The surface that this nanobody covered on its target, a DUF6911 family protein from Achromobacter ruhlandii, consisted mostly of β-strands. Aromatic and aliphatic side chains made up much of it, with charged residues set among them. All structures and outcomes here were computed, so a change in binding means a prediction and never a measurement.

Target sequence: MDERLQEYSKGLPGVLVARLDPSPKFGPQKLRLYAEEFNYLLMLGEYSDNGDYAVRTLRTSSADTFKAIFGEPYPAASITTDFLLVCQIFKEFVERHDVSKEMMLE

Starting nanobody: QVQLQESGGGLVQAGGSLRLSCKASGILSRFASITWYRQAPGKERELVALIHIFGLIYTVDSVKGRFTISRDNVQNTVYLEMNNLKPEDTAVYYCNARDAPTLENYWGQGTQVTVSS

In silico complex, binder last:
């Protein structure tokens, strides 16, 4: 995990997925990263008690502009350039099996 | 293998409405995004509207307020509701799904929309 994160800190493009094993019946299950040219999009996937699937993302600003990641527009407010924040979120997910709601929102 | 099938195209007079459907052979939550593109004769393919896995919608300015993208996760179908159609909306409309883990793109065969004046 850390070796691929270090490549993304240098601007190399890629996708990283961390998932809980065994997968919990509900709550957070996987954390996805799309990294491209120092732009980081984190997506935390979770199931509710009733089986609905939801994804939480960062909210880095109130702006409603868009930025391309792998050729598709994503909200700029969901993208960070802060590599240390990315590392913090992966560490929290691995250790706590969740990420704080202050950092990632539906 | 993911398969996408568009339907709902046709001939309509200017000011009219059409609803396009894109039915996927798998679960929509697998995809990071579902996007409608269009390509008019002699033009490059252009993005029209996109819906992200987390429900956020992007619509290009030229169709904003006239076209609405939505999805039905139970039916595994994404819709493009097109209202107040103009002759410049004439194109083949394509559905695209991007696989979340691999970023691979899957395309439908396209459905023709023709808007007469």
């Amino acid at each position: 995990m850390d070796e691929r994160l270090q490549e993304y800190s240098k601007g190399l493009p890629g996708v990283l997925v961390a998932r809980l094993d065994p997968s919990p019946k509900f709550g957070p299950q996987k954390l996805r990263l799309y990294a491209e040219e120092f732009n980081y999009l984190l997506m935390l996937g979770e199931y509710s008690d009733n089986g609905d699937y939801a994804v939480r993302t960062l909210r880095t600003s109130s702006a409603d502009t868009f930025k391309a990641i792998f050729g598709e527009p994503y909200p700029a407010a969901s993208i960070t350039t802060d590599f240390l924040l990315v590392c913090q979120i992966f560490k929290e997910f691995v250790e706590r099996h969740d990420v704080s709601k202050e950092m990632m929102l539906e | 293998q993911v398969q996408l099938q568009e339907s709902g195209g046709g001939l309509v007079q200017a000011g009219g409405s059409l609803r396009l459907s894109c039915k996927a052979s798998g679960i929509l939550s697998r995809f990071a995004s579902i996007t409608w593109y269009r390509q008019a004769p002699g033009k490059e393919r252009e993005l029209v509207a996109l819906i992200h896995i987390f429900g956020l919608i992007y619509t290009v300015d030229s169709v904003k307020g006239r076209f609405t993208i939505s999805r039905d996760n139970v039916q595994n179908t994404v819709y493009l509701e097109m209202n107040n159609l103009k002759p410049e909306d004439t194109a083949v409309y394509y559905c695209n799904a991007r696989d979340a883990p691999t970023l691979e793109n899957y395309w439908g065969q396209g459905t023709q929309v023709t808007v007469s004046s």

Residues are numbered sequentially along each chain, without an antibody numbering scheme. In the starting model, the binder's CDR2 lay across target V55, T57, F66 and P73 to P75, while CDR3 reached target V15, R32, Y34 and F70. Target E72 was held between binder S33, L50 and R98. Each variant was built on the incumbent, the best design up to that point, and compared with it.

The first variant was A32L in CDR1, where the binder's alanine only grazed target Y34 and Y74. It was inferior by the score. No reliable binding pose emerged, so there were no contacts to show why the larger side chain fared poorly in this setting.

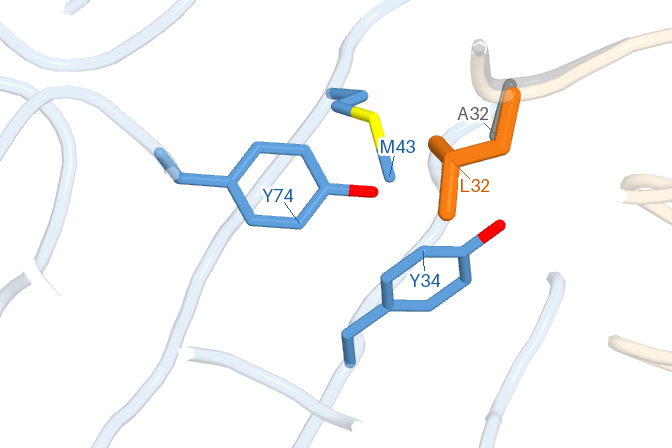
A32L laid onto the earlier pose beside target Y34, M43 and Y74, with the old side chain gray, the new one orange and target residues blue. Dashes in these pictures mark polar contacts in a single prediction; the text counts only contacts that most of the models share.

I53L+Y58L+P101A altered two binder loops. In CDR2, I53 had rested on target V55 and Y58 on target F66 and P73, while P101 in CDR3 had brushed target V15. By the score this variant was inferior, and its position on the target was uncertain. Losing the aromatic ring at 58 may have mattered, but the three replacements could not be separated.

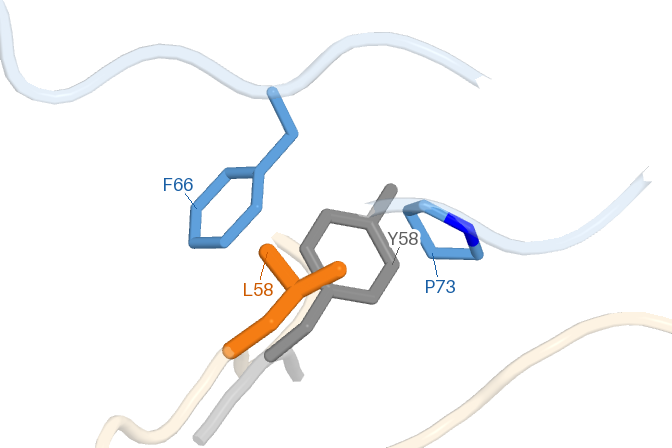
Y58L with target F66 and P73.

F54S replaced a CDR2 ring that lay against target V55, T57, Y74 and P75. The score placed it below the incumbent. The complex could not be modelled with confidence, plausibly because a small, polar serine would leave this largely hydrophobic patch uncovered.

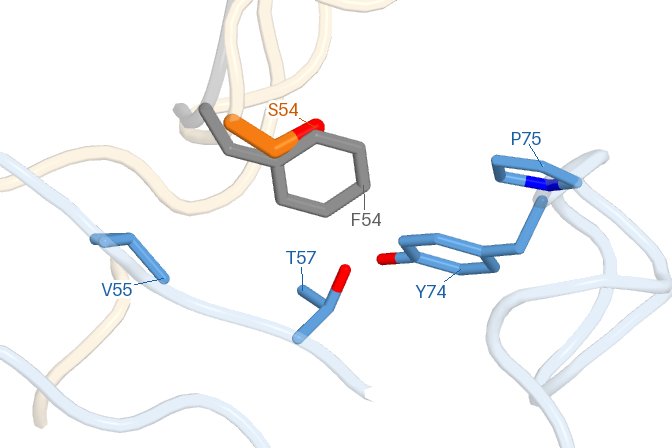
F54S laid onto the earlier pose, with target V55, T57, Y74 and P75.

I53K+N96L+R98W again changed the binder residue on target V55, along with two in CDR3. N96 had only skimmed target E72, whereas R98 formed a salt bridge with it, lay against it and target F70, and hydrogen-bonded to the F70 backbone. The combination was inferior by the score and gave no dependable pose. Removing the salt bridge and putting a charge next to a valine were both possible causes.

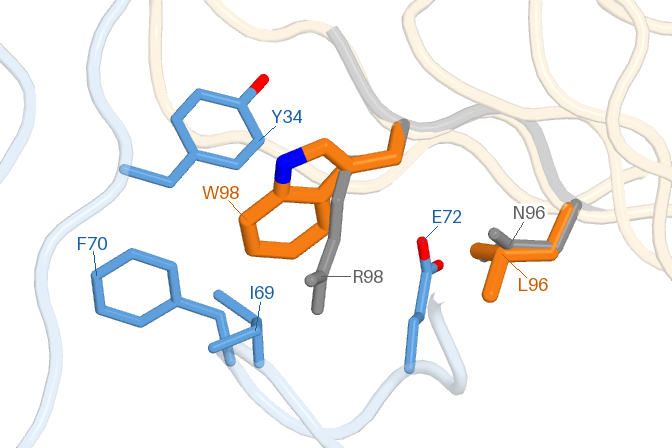
R98W and N96L laid onto the earlier pose, with target Y34, I69, F70 and E72.

L50M exchanged the CDR2 leucine that leaned on target E72 for a more flexible hydrophobic residue. It scored as inferior, with no trustworthy placement. The branched shape of leucine may have suited this space better, though no contacts were available to confirm that.

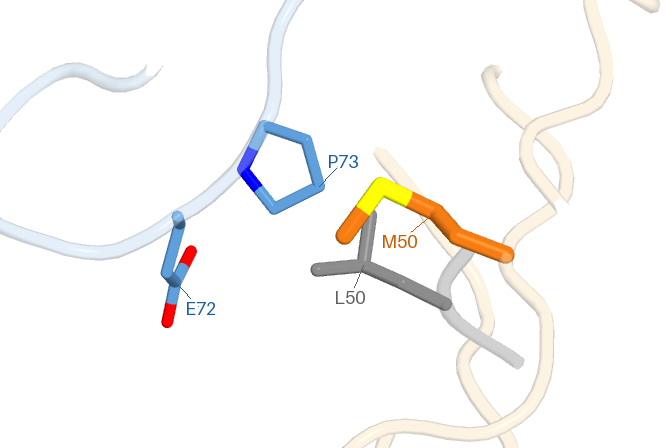
L50M with target E72 and P73.

R98E reversed the charge of the binder residue that engaged target E72 and the backbone of F70. The result was inferior by the score, and the docking was unresolved. Glutamate would face another carboxylate and could not donate the hydrogen bond to the backbone, which made a loss chemically reasonable.

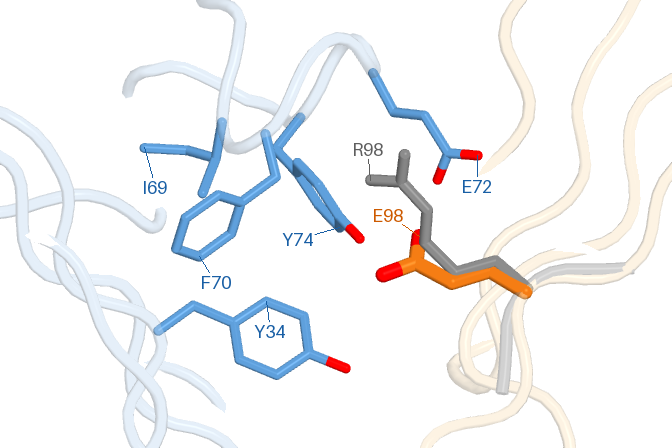
R98E laid onto the earlier pose, with target Y34, I69, F70, E72 and Y74.

S33T added a methyl group to the CDR1 serine that hydrogen-bonded to target E72. The score judged it inferior, and no convincing complex was obtained. Since threonine keeps the hydroxyl, its branching may have crowded the site or turned that group away from the carboxylate.

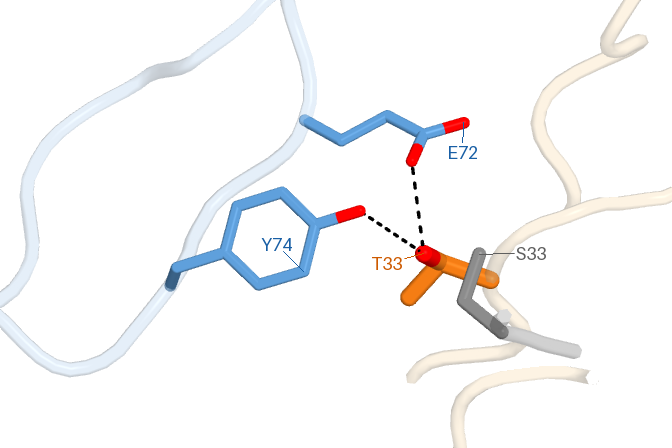
S33T with target E72 and Y74.

In S29D+L56Q+Y58D, binder S29 of CDR1 had been in slight contact with target Y53. In CDR2, L56 had covered target F66 and P75, and Y58 had covered F66 and P73. This variant was inferior by the score and lacked a well-defined pose. Polar groups probably made poor partners for the phenylalanine and prolines, although no single replacement could be blamed.

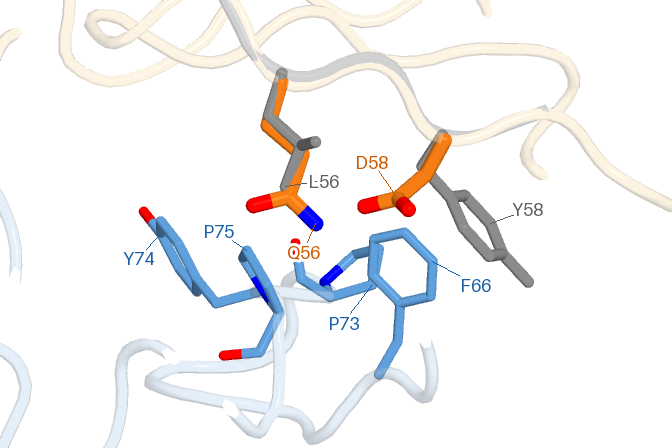
L56Q and Y58D laid onto the earlier pose, with target F66, P73, Y74 and P75.

F54M+A100Q+P101D changed the binder ring on target V55, T57, Y74 and P75, together with two CDR3 residues. A100 had touched target R32 and made a backbone hydrogen bond to Y34, and P101 had grazed target V15. The variant was superior by the score and became the incumbent.

Binder M54 kept target V55, T57 and Y74, giving up P75 and reaching M43. Binder Q100 retained the contact with target R32 and the bond to Y34, and added side-chain and backbone hydrogen bonds to R32. Binder D101 formed salt bridges with target R19, K30 and R32. A pliable side chain on the hydrophobic patch and polar partners for the basic one both made sense, but the credit belonged to the set.

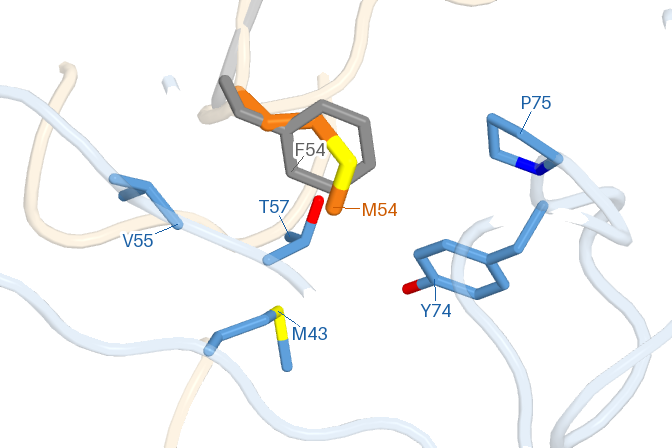
F54M with target M43, V55, T57, Y74 and P75.

D101V then removed the binder's charge facing target R19, K30 and R32. It was about level by the score, and the incumbent kept its aspartate. The valine settled against target V17, while binder Q100 picked up a hydrogen bond to target K30. Either these contacts made up for the salt bridges, or the bridges had contributed little, as is common for exposed ion pairs.

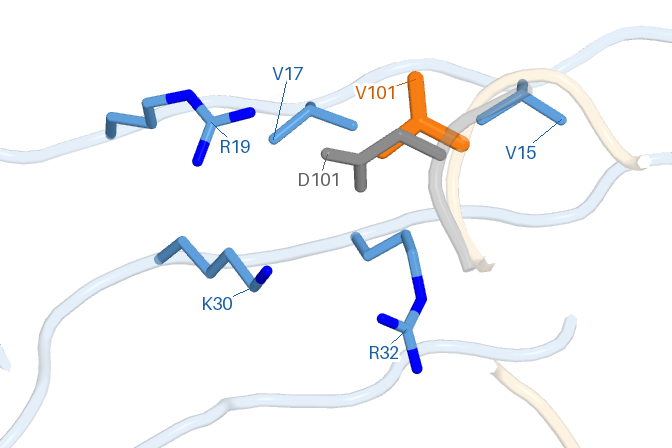
D101V with target V15, V17, R19, K30 and R32.

A32L was tried again, now on the design carrying M54, Q100 and D101, where the alanine still made only glancing contact with target Y34 and Y74. This time it was far superior by the score, and it was carried forward.

The leucine nestled among target Y34, M43 and Y74. Binder I53 also reached target M43 and binder M54 gained target P75, although binder D101 lost its salt bridges to target R19 and K30. Filling a hydrophobic hollow was the likely benefit. Because the same replacement had lost on the starting design, its value evidently depended on the intervening changes, perhaps because methionine at 54 left room that phenylalanine had not.

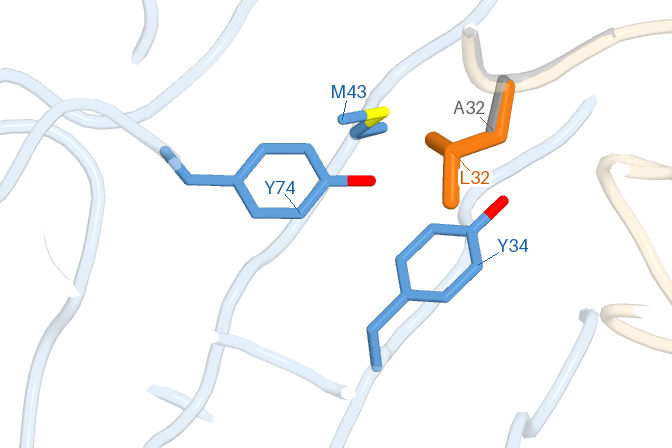
A32L with target Y34, M43 and Y74.

L50N put a small amide in place of the binder leucine lying on target E72. By the score it was inferior. The asparagine made only faint contact with target E72 and P73, and binder M54 lost target P75, though binder Q100 gained a hydrogen bond to target Y53. Taken with L50M, this suggested that the position needed leucine's particular fit, which neither polarity nor hydrophobicity alone supplied.

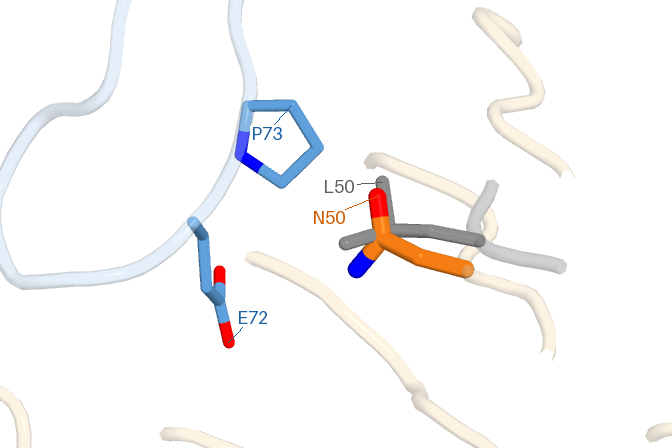
L50N with target E72 and P73.

L50R+H52Y+Q100W enlarged three binder residues. L50 had rested on target E72, and H52 in CDR2 had lain against target Y74 while hydrogen-bonding to the P73 backbone. Q100 had engaged target R32 and Y34. The variant was far inferior by the score, with no credible pose. The added bulk may have been too much, and tryptophan would also give up glutamine's side-chain bond to the arginine.

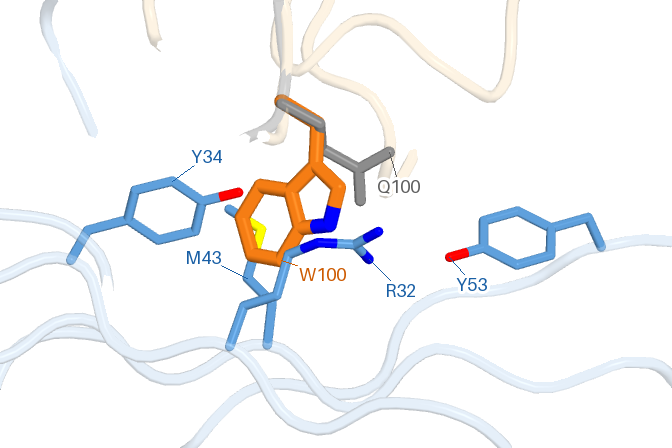
Q100W laid onto the earlier pose, with target R32, Y34, M43 and Y53.

L32Y placed an aromatic ring where the binder's leucine sat among target Y34, M43 and Y74. The score rated it far inferior, and the model did not settle on a binding mode. The hollow apparently had a size limit, accommodating leucine in this background but not the longer, rigid tyrosine.

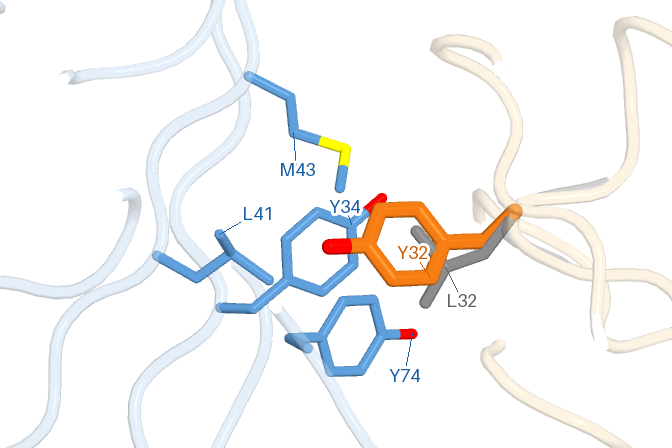
L32Y laid onto the earlier pose, with target Y34, L41, M43 and Y74.

S33D+I53F+L103I touched all three binder loops. S33 had hydrogen-bonded to target E72, I53 had contacted target M43, Y53 and V55, and L103 in CDR3 had lain on target V15, Y34 and F70. This set was far inferior by the score and could not be placed reliably. An aspartate beside target E72 was an obvious suspect, but either hydrophobic replacement could also have spoiled the fit.

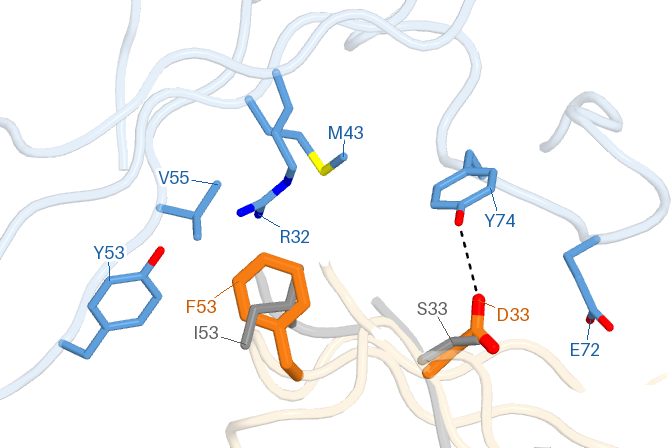
I53F and S33D with target R32, M43, Y53, V55, E72 and Y74.

T35V+Y58R+R98T replaced binder T35 in CDR1, which just reached target E72, along with Y58 on target F66 and P73 and R98 on target E72 and F70. It proved far inferior by the score, leaving the pose in doubt. Threonine is too short and lacks the charge to stand in for R98, so the result agreed with the other replacements there without isolating the cause.

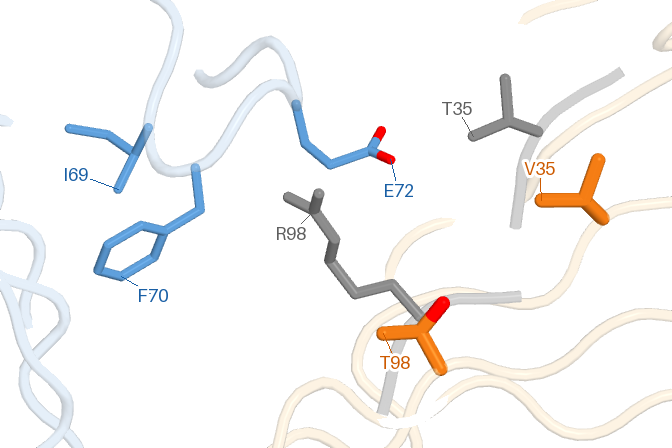
R98T and T35V with target I69, F70 and E72.

N105H changed a CDR3 residue that had no consistent contact with the target. The score was essentially unchanged, and the replacement was not kept. Histidine only brushed target E72, as might be expected at the margin of the interface.

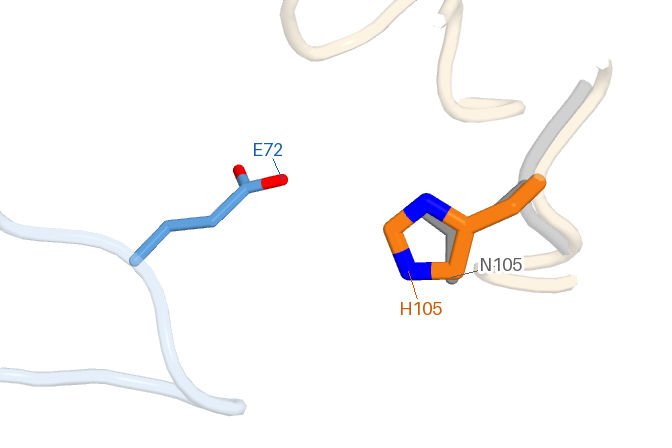
N105H with target E72.

H52N shortened the binder residue that hydrogen-bonded to the backbone of target P73 and lay against Y74. It was superior by the score and became the incumbent. The asparagine made only light contact with those residues, so the contacts did not explain the gain. A smaller side chain may have eased crowding within CDR2.

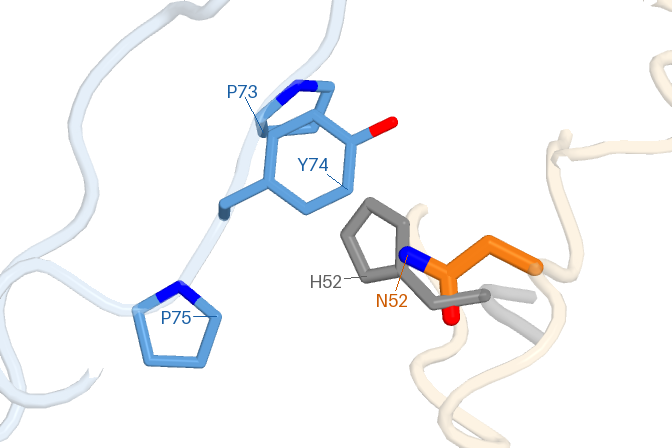
H52N with target P73, Y74 and P75.

N52R+I53S+L56M reworked CDR2, where N52 had skimmed target P73 and Y74, I53 had met target M43, Y53 and V55, and L56 had covered target F66 and P75. By the score the variant was far inferior.

Binder R52 formed a salt bridge with target E72, bonded to the P73 backbone and lay against Y74. However, binder S53 had no lasting contact, and M56 only grazed target P73. Binder M54 shifted from target M43 and T57 toward Y53 and A54, binder S29 lost target Y53, and binder L50 gained target P73. The lost hydrophobic coverage probably outweighed the new polar bonds, though the arginine itself could have displaced the loop.

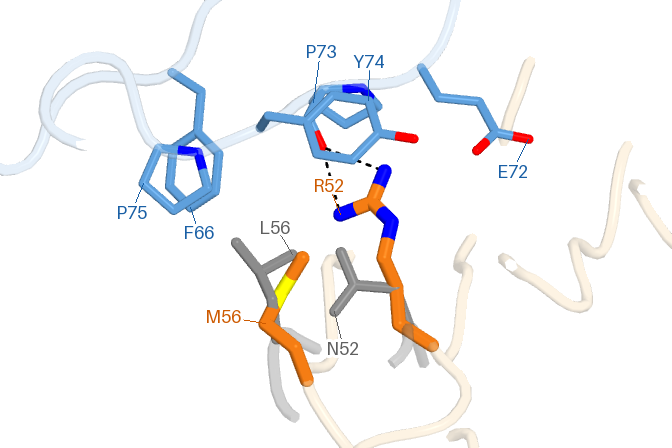
N52R and L56M with target F66, E72, P73, Y74 and P75.

The best design overall was A32L+H52N+F54M+A100Q+P101D. It was far superior to the starting nanobody by the score, and its interface was predicted with confidence.

Final nanobody: QVQLQESGGGLVQAGGSLRLSCKASGILSRFLSITWYRQAPGKERELVALINIMGLIYTVDSVKGRFTISRDNVQNTVYLEMNNLKPEDTAVYYCNARDQDTLENYWGQGTQVTVSS

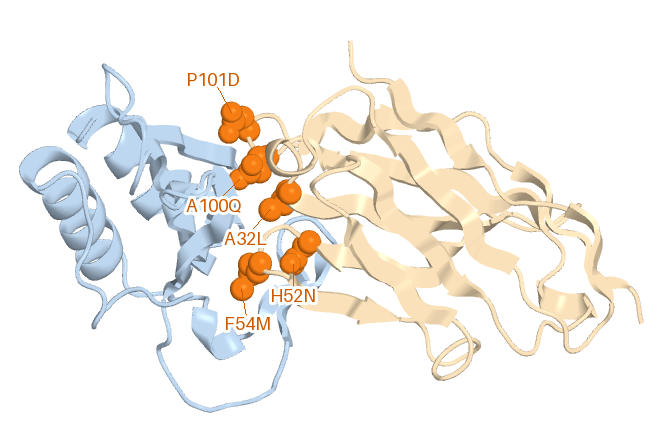
The whole final complex, with the target pale blue, the binder pale orange and the side chains that differ from the start as orange spheres.

The predictions favored close-fitting hydrophobic coverage of the target's strands. Binder L32 filled the space by target Y34 and M43, but helped only once M54, Q100 and D101 were present. Binder I53 and M54 covered the patch around target M43 and V55, L56 and Y58 covered target F66, P73 and P75, and L103 lay on target V15, Y34 and F70. Of these, I53, L56, Y58 and L103 were changed only in combinations, so their individual importance remained less certain.

Around target E72, the favored arrangement was serine at binder position 33, leucine at 50 and arginine at 98, with asparagine preferred to histidine at 52. Glutamine at 100 suited target R32, while 101 accepted either aspartate or valine. The predictions argued against acidic residues facing target E72, small polar residues on the hydrophobic patches and a ring as large as tyrosine at binder position 32. Near E72, even conservative replacements at 33 and 50 lowered predicted binding.